The target is an aggregation promoting factor-like surface protein from Lactobacillaceae.

Target sequence: MNYTPKTTTTSSYSSTATGSEASAKAWIASKESGGSYSARNGQYVGKYQLSSSYLNGDYSAANQERVADNYVKSRYGSWSAAKSFWQANGWY

Starting nanobody binder, numbered sequentially along the chain: QVQLQESGGGLVQPGGSLRLSCAASGDTSDLEFWGWYRQSPGKQRELVATIDDGGNTAHVYSVKGRFTISRENAKNAWYLQMNSLKPEDTGVYYCHAVTRYFEVSWGQGTQVTVSS

In silico complex, binder last:
């Protein structure tokens, strides 16, 4: 009984990251939470350890993925850039 | 709408210094992330340095120890102090700001040329 709860809703979200983008996204998730959608560190929650305020009450895996993609795109332009910043600074 | 205006670019010799400034105008109340990107000819725009609402700064590895980002909240302005400049720092530098809603604003760019 080690299921993560199914997070599919009326609106599914799939990141279209491929190749190095998908690898960078997975790398950051591993560093931030070990890949766990249920991880928590104060106000930082989920797989990507983003402020809970960005999730706006929706902690589903789909929303965590959507918010993480938007956060990274707006700030760093790409997941590869976010990874480079993480490697240089220890956080993103 | 937010408008960003860079200044401070120019031509400088290797080892020299420049200070870039960005001033924001318009509806700046939702901004929470400020940065500088640069673009060399034929390359993609890359993020160079960032500062957030809490004053936390980050820099790409290639500029750490040489570049310093700072922000003056009361002036809606942020700066990039660039020291020990190298020819590979040549490019167009863009200031960049992001709202809490992930809305992005860009400056028009200022040329930095490091050449002997």
């Amino acid at each position: 009984m080690n299921y993560t709860p199914k997070t599919t809703t009326t609106s599914s979200y799939s990141s279209t990251a491929t190749g190095s983008e998908a690898s960078a996204k997975a790398w950051i998730a591993s560093k931030e939470s070990g890949g766990s959608y249920s991880a928590r560190n104060g106000q930082y929650v989920g797989k990507y350890q983003l402020s809970s305020s960005y999730l706006n009450g929706d902690y589903s895996a789909a929303n965590q993925e959507r918010v993480a993609d938007n956060y990274v795109k707006s700030r760093y332009g790409s997941w590869s850039a976010a990874k480079s910043f993480w490697q240089a600074n220890g956080w993103y | 709408q937010v408008q960003l205006q860079e200044s401070g670019g120019g031509l400088v010799q290797p080892g020299g210094s420049l200070r870039l400034s960005c001033a924001a105008s318009g509806d700046t109340s939702d901004l929470e992330f400020w940065g500088w990107y640069r673009q060399s000819p034929g390359k993609q725009r890359e993020l160079v340095a960032t500062i957030d609402d809490g004053g936390n700064t980050a820099h790409v590895y290639s500029v750490k120890g040489r570049f310093t980002i700072s922000r003056e909240n009361a002036k809606n302005a942020w700066y990039l102090q660039m020291n020990s400049l190298k020819p590979e720092d040549t490019g167009v530098y863009y200031c960049h700001a992001v709202t809490r809603y992930f809305e992005v604003s860009w400056g028009q760019g200022t040329q930095v040329t490091v050449s002997s």

All structures and outcomes here are computed rather than measured, so read every effect on binding as a prediction.

## Mutant 1: Phe33Asp

Problem: With the starting nanobody as the parent sequence, what does Phe33Asp in CDR1 do?

Solution: It is predicted to weaken binding and is not kept. Phe33 rests against target Arg75 and Tyr76. Aspartate still touches Arg75 and forms a salt bridge with it, but loses Tyr76. The new charge pair apparently does not repay the loss of a hydrophobic side chain.

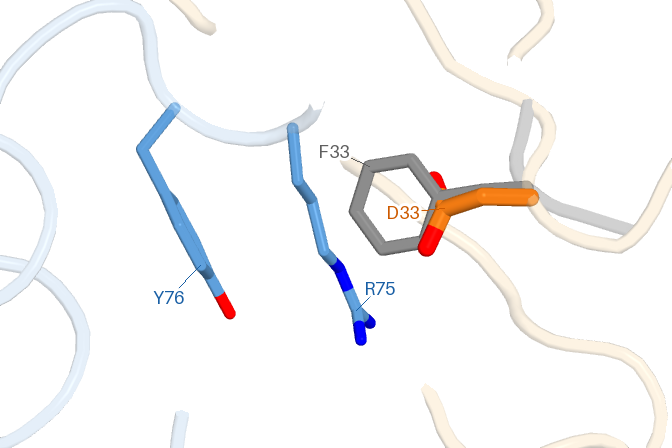
Phe33Asp, with the old side chain in gray, the new one in orange, and target Arg75 and Tyr76 in blue. Only one of the repeated predictions is pictured each time, with dashes for its possible hydrogen bonds; the discussion ignores those that don't recur across predictions.

## Mutant 2: Phe102Lys

Problem: How does the CDR3 mutation Phe102Lys fare?

Solution: The mutant ranks far lower than the parent sequence. Phe102 lies against target Tyr54, Val67, Asn70 and Tyr71, a largely nonpolar helical patch that probably suits a ring better than a charged amine. The mutant cannot be placed reliably on the target, so its own contacts are unknown.

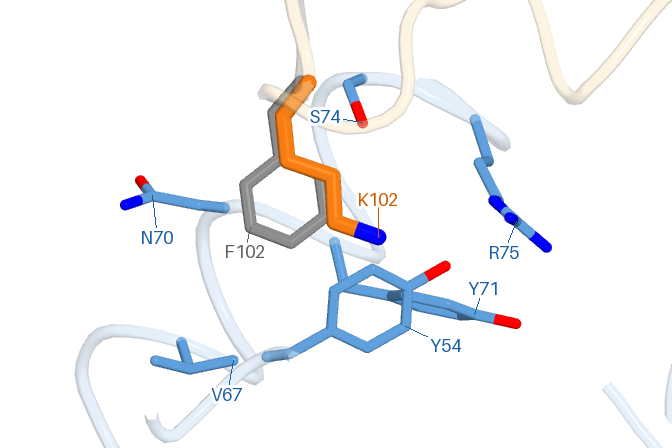
Phe102Lys overlaid on the parent's pose, with target Tyr54, Val67, Asn70 and Tyr71.

## Mutant 3: Asn56Arg

Problem: Asn56Arg puts a long, positive side chain in CDR2. What is the effect?

Solution: The predicted effect is positive, and this mutant becomes the parent sequence. Asn56 touches target Trp91, whereas the arginine finds no consistent partner on the target in this model. The contacts do not explain the gain.

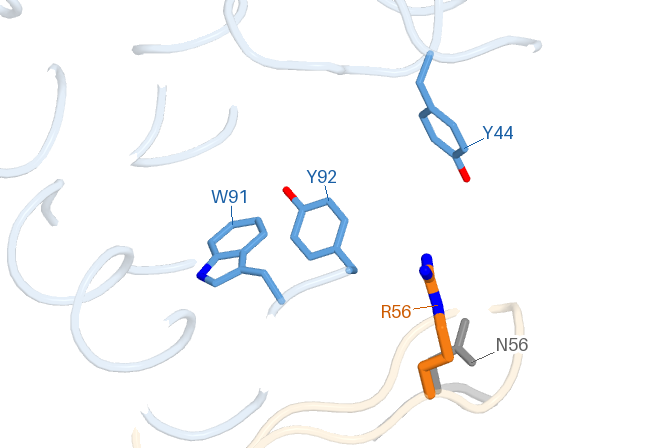
Asn56Arg with target Tyr44, Trp91 and Tyr92.

## Mutant 4: Val98Ala

Problem: What happens when Val98Ala trims a side chain in CDR3?

Solution: The ranking is about the same, and valine stays. Val98 sits against target Ser74, which alanine only grazes. Elsewhere, binder Glu32 loses its salt bridge to target Arg75, and binder Phe33 trades target Tyr76 for Tyr71. Binder Thr50 gains a hydrogen bond to Arg75, and binder Phe102 reaches Ser74. These gains and losses may cancel.

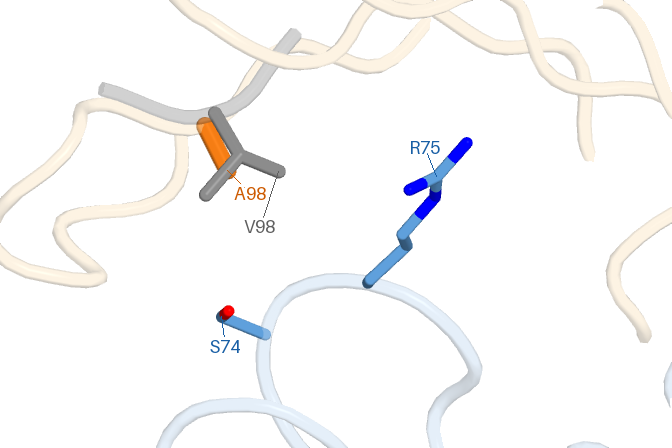
Val98Ala with target Ser74 and Arg75.

## Mutant 5: Phe102Ser

Problem: Phe102Ser replaces a CDR3 ring with a small polar group. How does it compare?

Solution: It is expected to hurt, so the parent sequence stands. Serine hydrogen-bonds to target Arg75, as does the backbone of binder Thr99, but the ring's contacts with target Tyr54, Val67, Asn70 and Tyr71 disappear. Together with the lysine result, this suggests that covering the patch is worth more than added polar contacts.

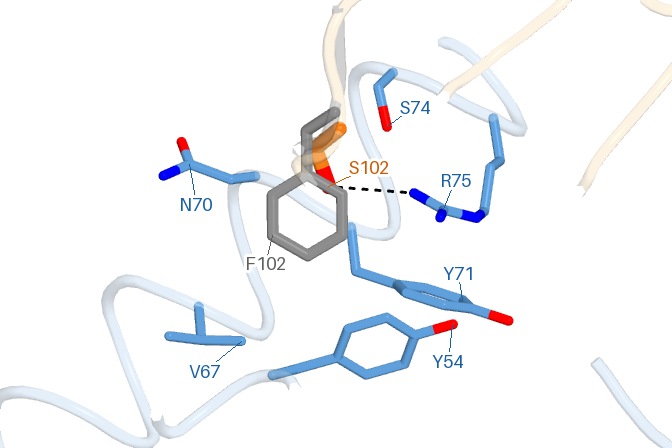
Phe102Ser with target Tyr54, Val67, Asn70, Tyr71 and Arg75.

## Mutant 6: Glu32Asp

Problem: Glu32Asp shortens an acidic side chain in CDR1. What follows?

Solution: The predicted effect is neutral, and glutamate is retained. Both acids form a hydrogen bond with target Tyr54 and a salt bridge with target Arg75. Aspartate gives up only the packing against Tyr54, so the polar interactions seem to matter more than the extra methylene.

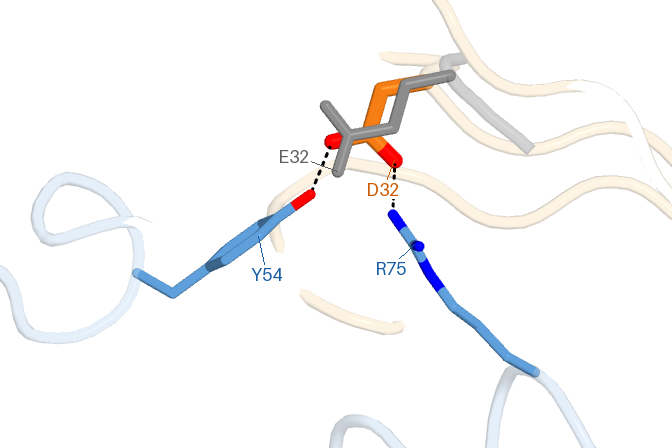
Glu32Asp with target Tyr54 and Arg75.

## Mutant 7: Ala58Leu

Problem: What does Ala58Leu, a larger hydrophobic residue in CDR2, do?

Solution: It is predicted to weaken binding greatly and is dropped. Ala58 fits against Phe85 and Asn89 on a target helix. The leucine mutant yields no dependable bound structure. Crowding is a plausible cause, since a space that holds a methyl group may not hold a branched chain.

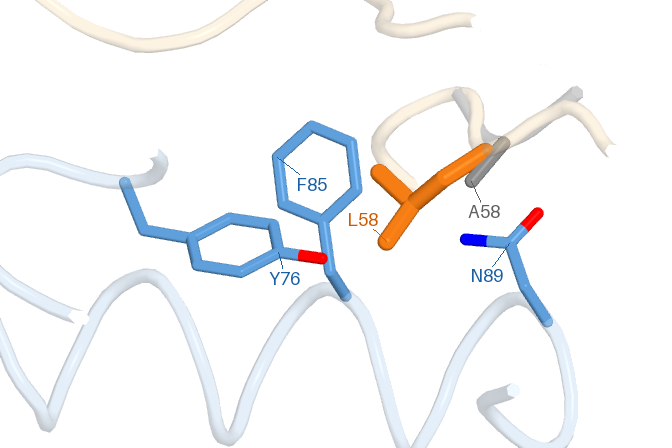
Ala58Leu overlaid on the parent's pose, with target Tyr76, Phe85 and Asn89.

## Mutant 8: His96Trp

Problem: How does His96Trp, at the base of CDR3, rank?

Solution: It ranks lower than the parent sequence. His96 hydrogen-bonds to the backbone of target Ser74 and leans on target Arg75. Tryptophan keeps only the Arg75 contact. Binder Phe33 also loses target Tyr76, while binder Thr50 replaces Val60 against target Phe85. The bulkier ring probably costs a backbone hydrogen bond and shifts its neighbors too.

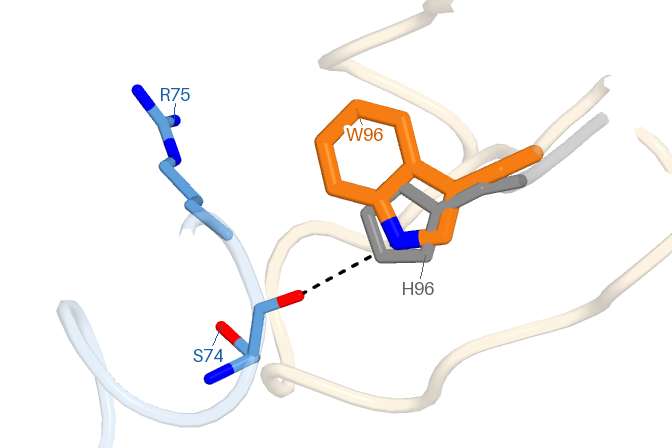
His96Trp with target Ser74 and Arg75.

## Mutant 9: His96Tyr

Problem: What does His96Tyr do at the same position?

Solution: Predicted binding is essentially unchanged, and histidine stays. Tyrosine replaces histidine's contacts with a hydrogen bond to the backbone of target Arg75, while binder framework residue Tyr37 loses its own bond to that backbone. Position 96 seems to accept a different ring provided it still bonds to the target's main chain.

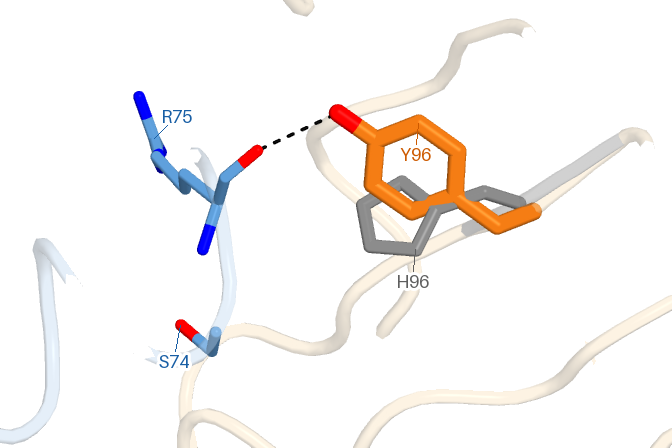
His96Tyr with target Ser74 and Arg75.

## Mutant 10: Ala58Gly

Problem: Ala58Gly removes a side chain from CDR2. What is the result?

Solution: The mutant is far superior by the score and becomes the parent sequence, now carrying Asn56Arg + Ala58Gly. Alanine presses on target Phe85 and Asn89, whereas glycine only brushes these and Trp91. The gains appear elsewhere: binder Phe33 and Asp52 now meet target Trp91, and binder Thr50 takes over from Val60 against Phe85.

Removing the methyl group may let the surrounding binder surface settle closer, and glycine's backbone freedom could contribute. A shortage of room would also fit the leucine result.

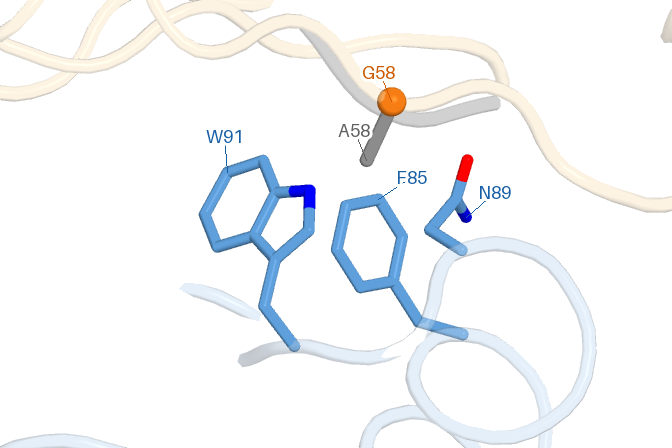
Ala58Gly with target Phe85, Asn89 and Trp91.

## Mutant 11: Glu32Trp

Problem: Glu32Trp swaps a CDR1 acid for a large aromatic. How does it fare?

Solution: The predicted effect is negative, and the mutation is set aside. Tryptophan still lies against target Tyr54 but loses the hydrogen bond to it and the salt bridge to target Arg75. Binder Phe33 and Thr57 also lose their contacts with target Trp91. Since aspartate is tolerated here, the carboxylate is probably what counts.

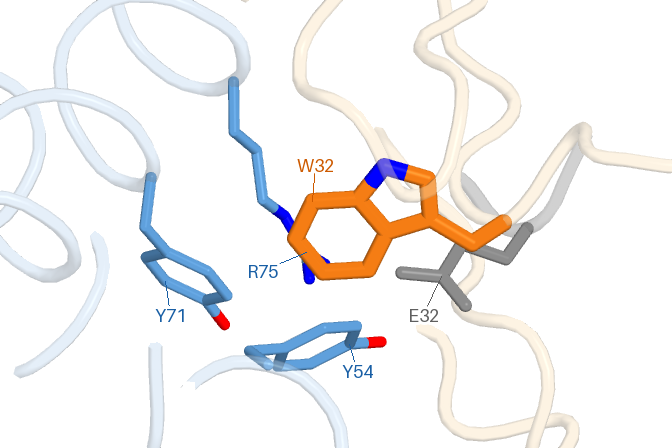
Glu32Trp with target Tyr54, Tyr71 and Arg75.

## Mutant 12: Val104Ser

Problem: What comes of Val104Ser, near the end of CDR3?

Solution: It ranks about level with the parent sequence, which is kept. Valine's packing against target Ser74 gives way to a hydrogen bond with that residue's backbone. The two kinds of contact appear to be of similar value here.

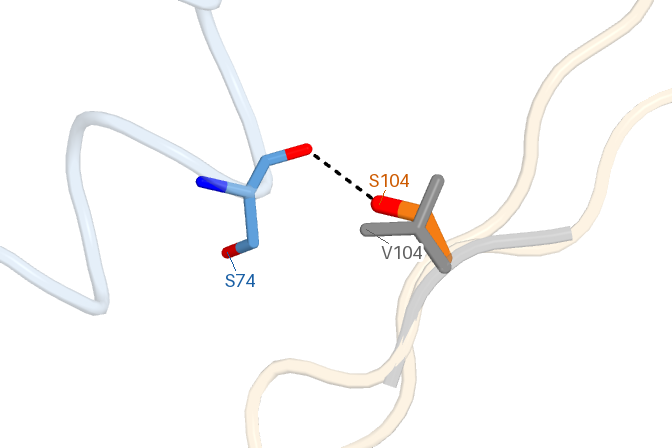
Val104Ser with target Ser74.

## Mutant 13: Val98Lys

Problem: Val98Lys adds a positive charge to CDR3. What is expected?

Solution: The mutation is expected to hurt and is not carried forward. Like valine in the current parent sequence, lysine touches target Ser74 and Arg75, but it brings its charge close to that of the arginine. Binder Asp52 and Thr57 also lose contact with target Trp91. Repulsion is a likely cause, perhaps compounded by the longer side chain.

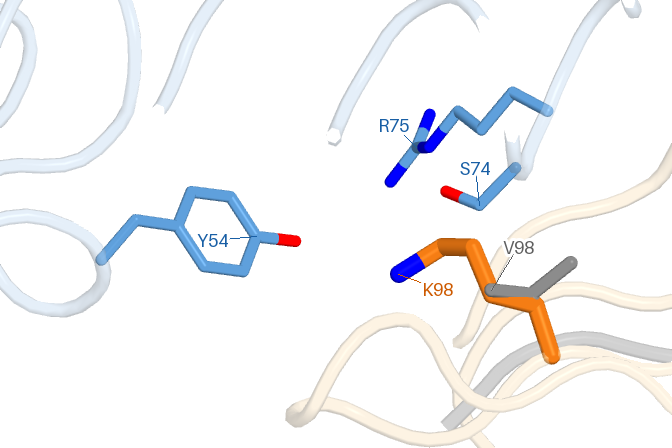
Val98Lys with target Tyr54, Ser74 and Arg75.

## Mutant 14: Phe33Leu

Problem: How does Phe33Leu, from aromatic to aliphatic in CDR1, compare?

Solution: The two are about equal by the score, so phenylalanine stays. Phe33 touches target Arg75, Tyr76 and Trp91. Leucine keeps only Arg75, and binder Val98 loses its contact with that arginine. Because leucine and aspartate both lose Tyr76, the earlier aspartate penalty more likely reflects placing a charge here than losing that contact.

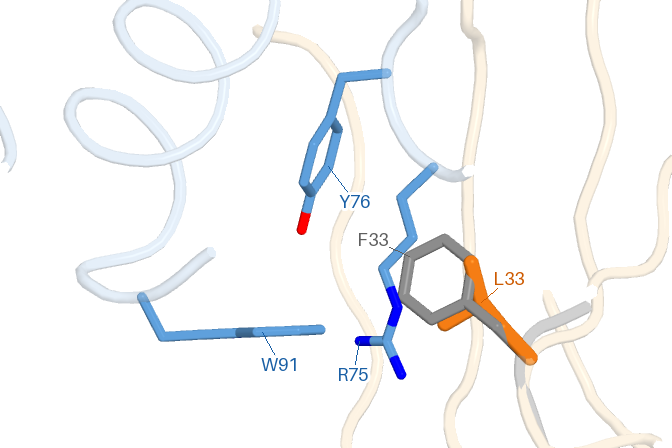
Phe33Leu with target Arg75, Tyr76 and Trp91.

## Mutant 15: Thr57Glu

Problem: What does Thr57Glu, a new acid in CDR2, do?

Solution: Little change in binding is predicted, and threonine remains. The backbone of Thr57 hydrogen-bonds to target Trp91, while glutamate makes only glancing contact with target Asn89 and Trp91. That hydrogen bond alone seems to contribute little.

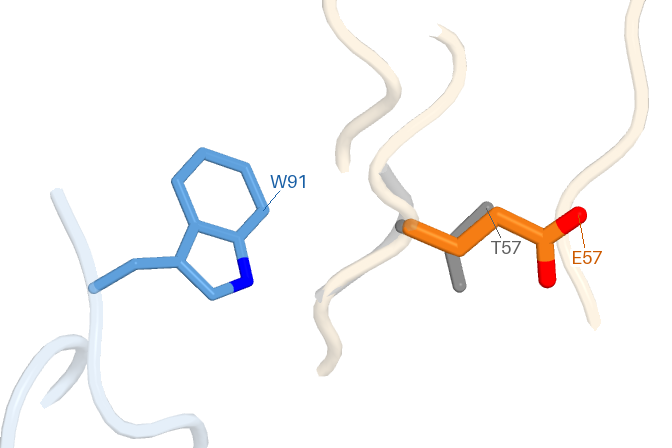
Thr57Glu with target Trp91.

## Mutant 16: Val104Pro

Problem: Val104Pro restricts the CDR3 backbone. What is the effect?

Solution: The mutant ranks about the same and is not adopted. Valine rests on target Ser74, and proline hardly reaches it. As with serine, the result suggests that little depends on this side chain.

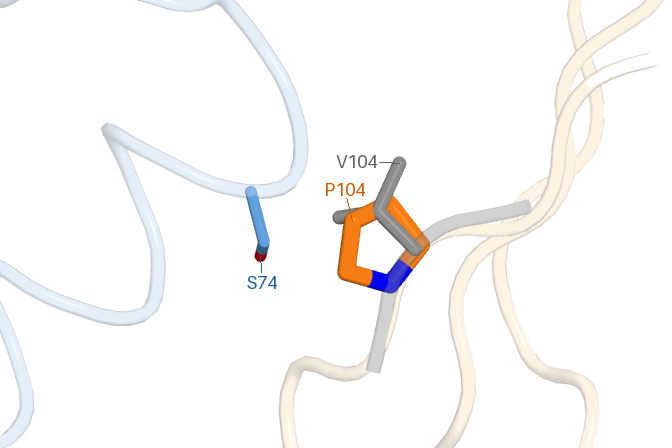
Val104Pro with target Ser74.

## Mutant 17: Val98Trp

Problem: What happens when Val98Trp places a large ring in CDR3?

Solution: The mutant is far inferior by the score, and the parent sequence stands. Tryptophan touches target Ser74 and Arg75 as valine does, but its neighbors change. Binder Glu32 loses its salt bridge to Arg75 and its packing against target Tyr54, and binder Phe33 loses target Tyr76. Binder Thr50 gains a hydrogen bond to Arg75 and a contact with target Trp91. The ring's bulk probably disrupts more around Arg75 than these gains restore.

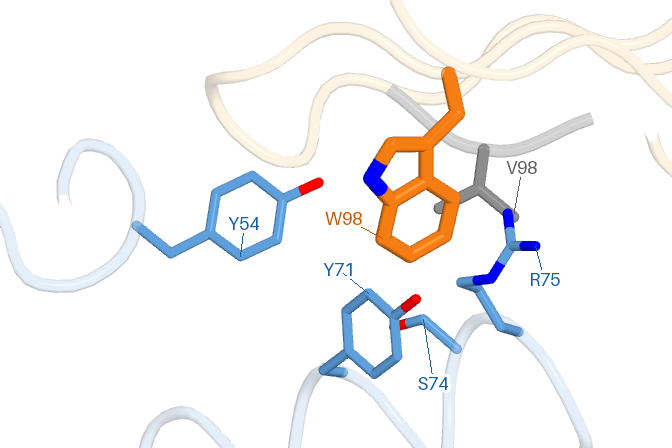
Val98Trp with target Tyr54, Tyr71, Ser74 and Arg75.

## What the predictions favor

The best design is Asn56Arg + Ala58Gly, which ranks far higher than the starting nanobody and has a confidently modeled interface.

Final sequence: QVQLQESGGGLVQPGGSLRLSCAASGDTSDLEFWGWYRQSPGKQRELVATIDDGGRTGHVYSVKGRFTISRENAKNAWYLQMNSLKPEDTGVYYCHAVTRYFEVSWGQGTQVTVSS

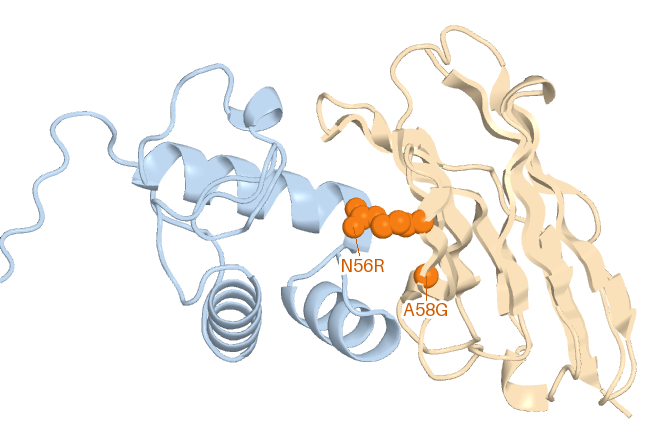
The final complex, with the target in pale blue, the binder in pale orange, and Asn56Arg + Ala58Gly marked by orange spheres.

The predictions favor a large nonpolar side chain at binder position 102, where phenylalanine covers target Tyr54, Val67, Asn70 and Tyr71. Around target Arg75, they favor an acid at binder position 32, a hydrophobic residue at 33, a small uncharged residue at 98, and histidine or tyrosine at 96 to bond with the target backbone.

Near target Phe85, Asn89 and Trp91, the preference is for glycine at binder position 58, which appears to let binder Phe33, Thr50 and Asp52 close in. Arginine is favored over asparagine at 56 and touches Trp91 in the final model, though the reason for its benefit is unclear. Binder positions 57 and 104 tolerate the substitutions tried. Binder Tyr37, Leu47, His59, Tyr61 and Lys64 also contact the target, but their preferences are untested.

The predictions argue against lysine or serine at 102, aspartate at 33, leucine at 58, lysine at 98 beside the target's arginine, and tryptophan at 32, 96 or 98.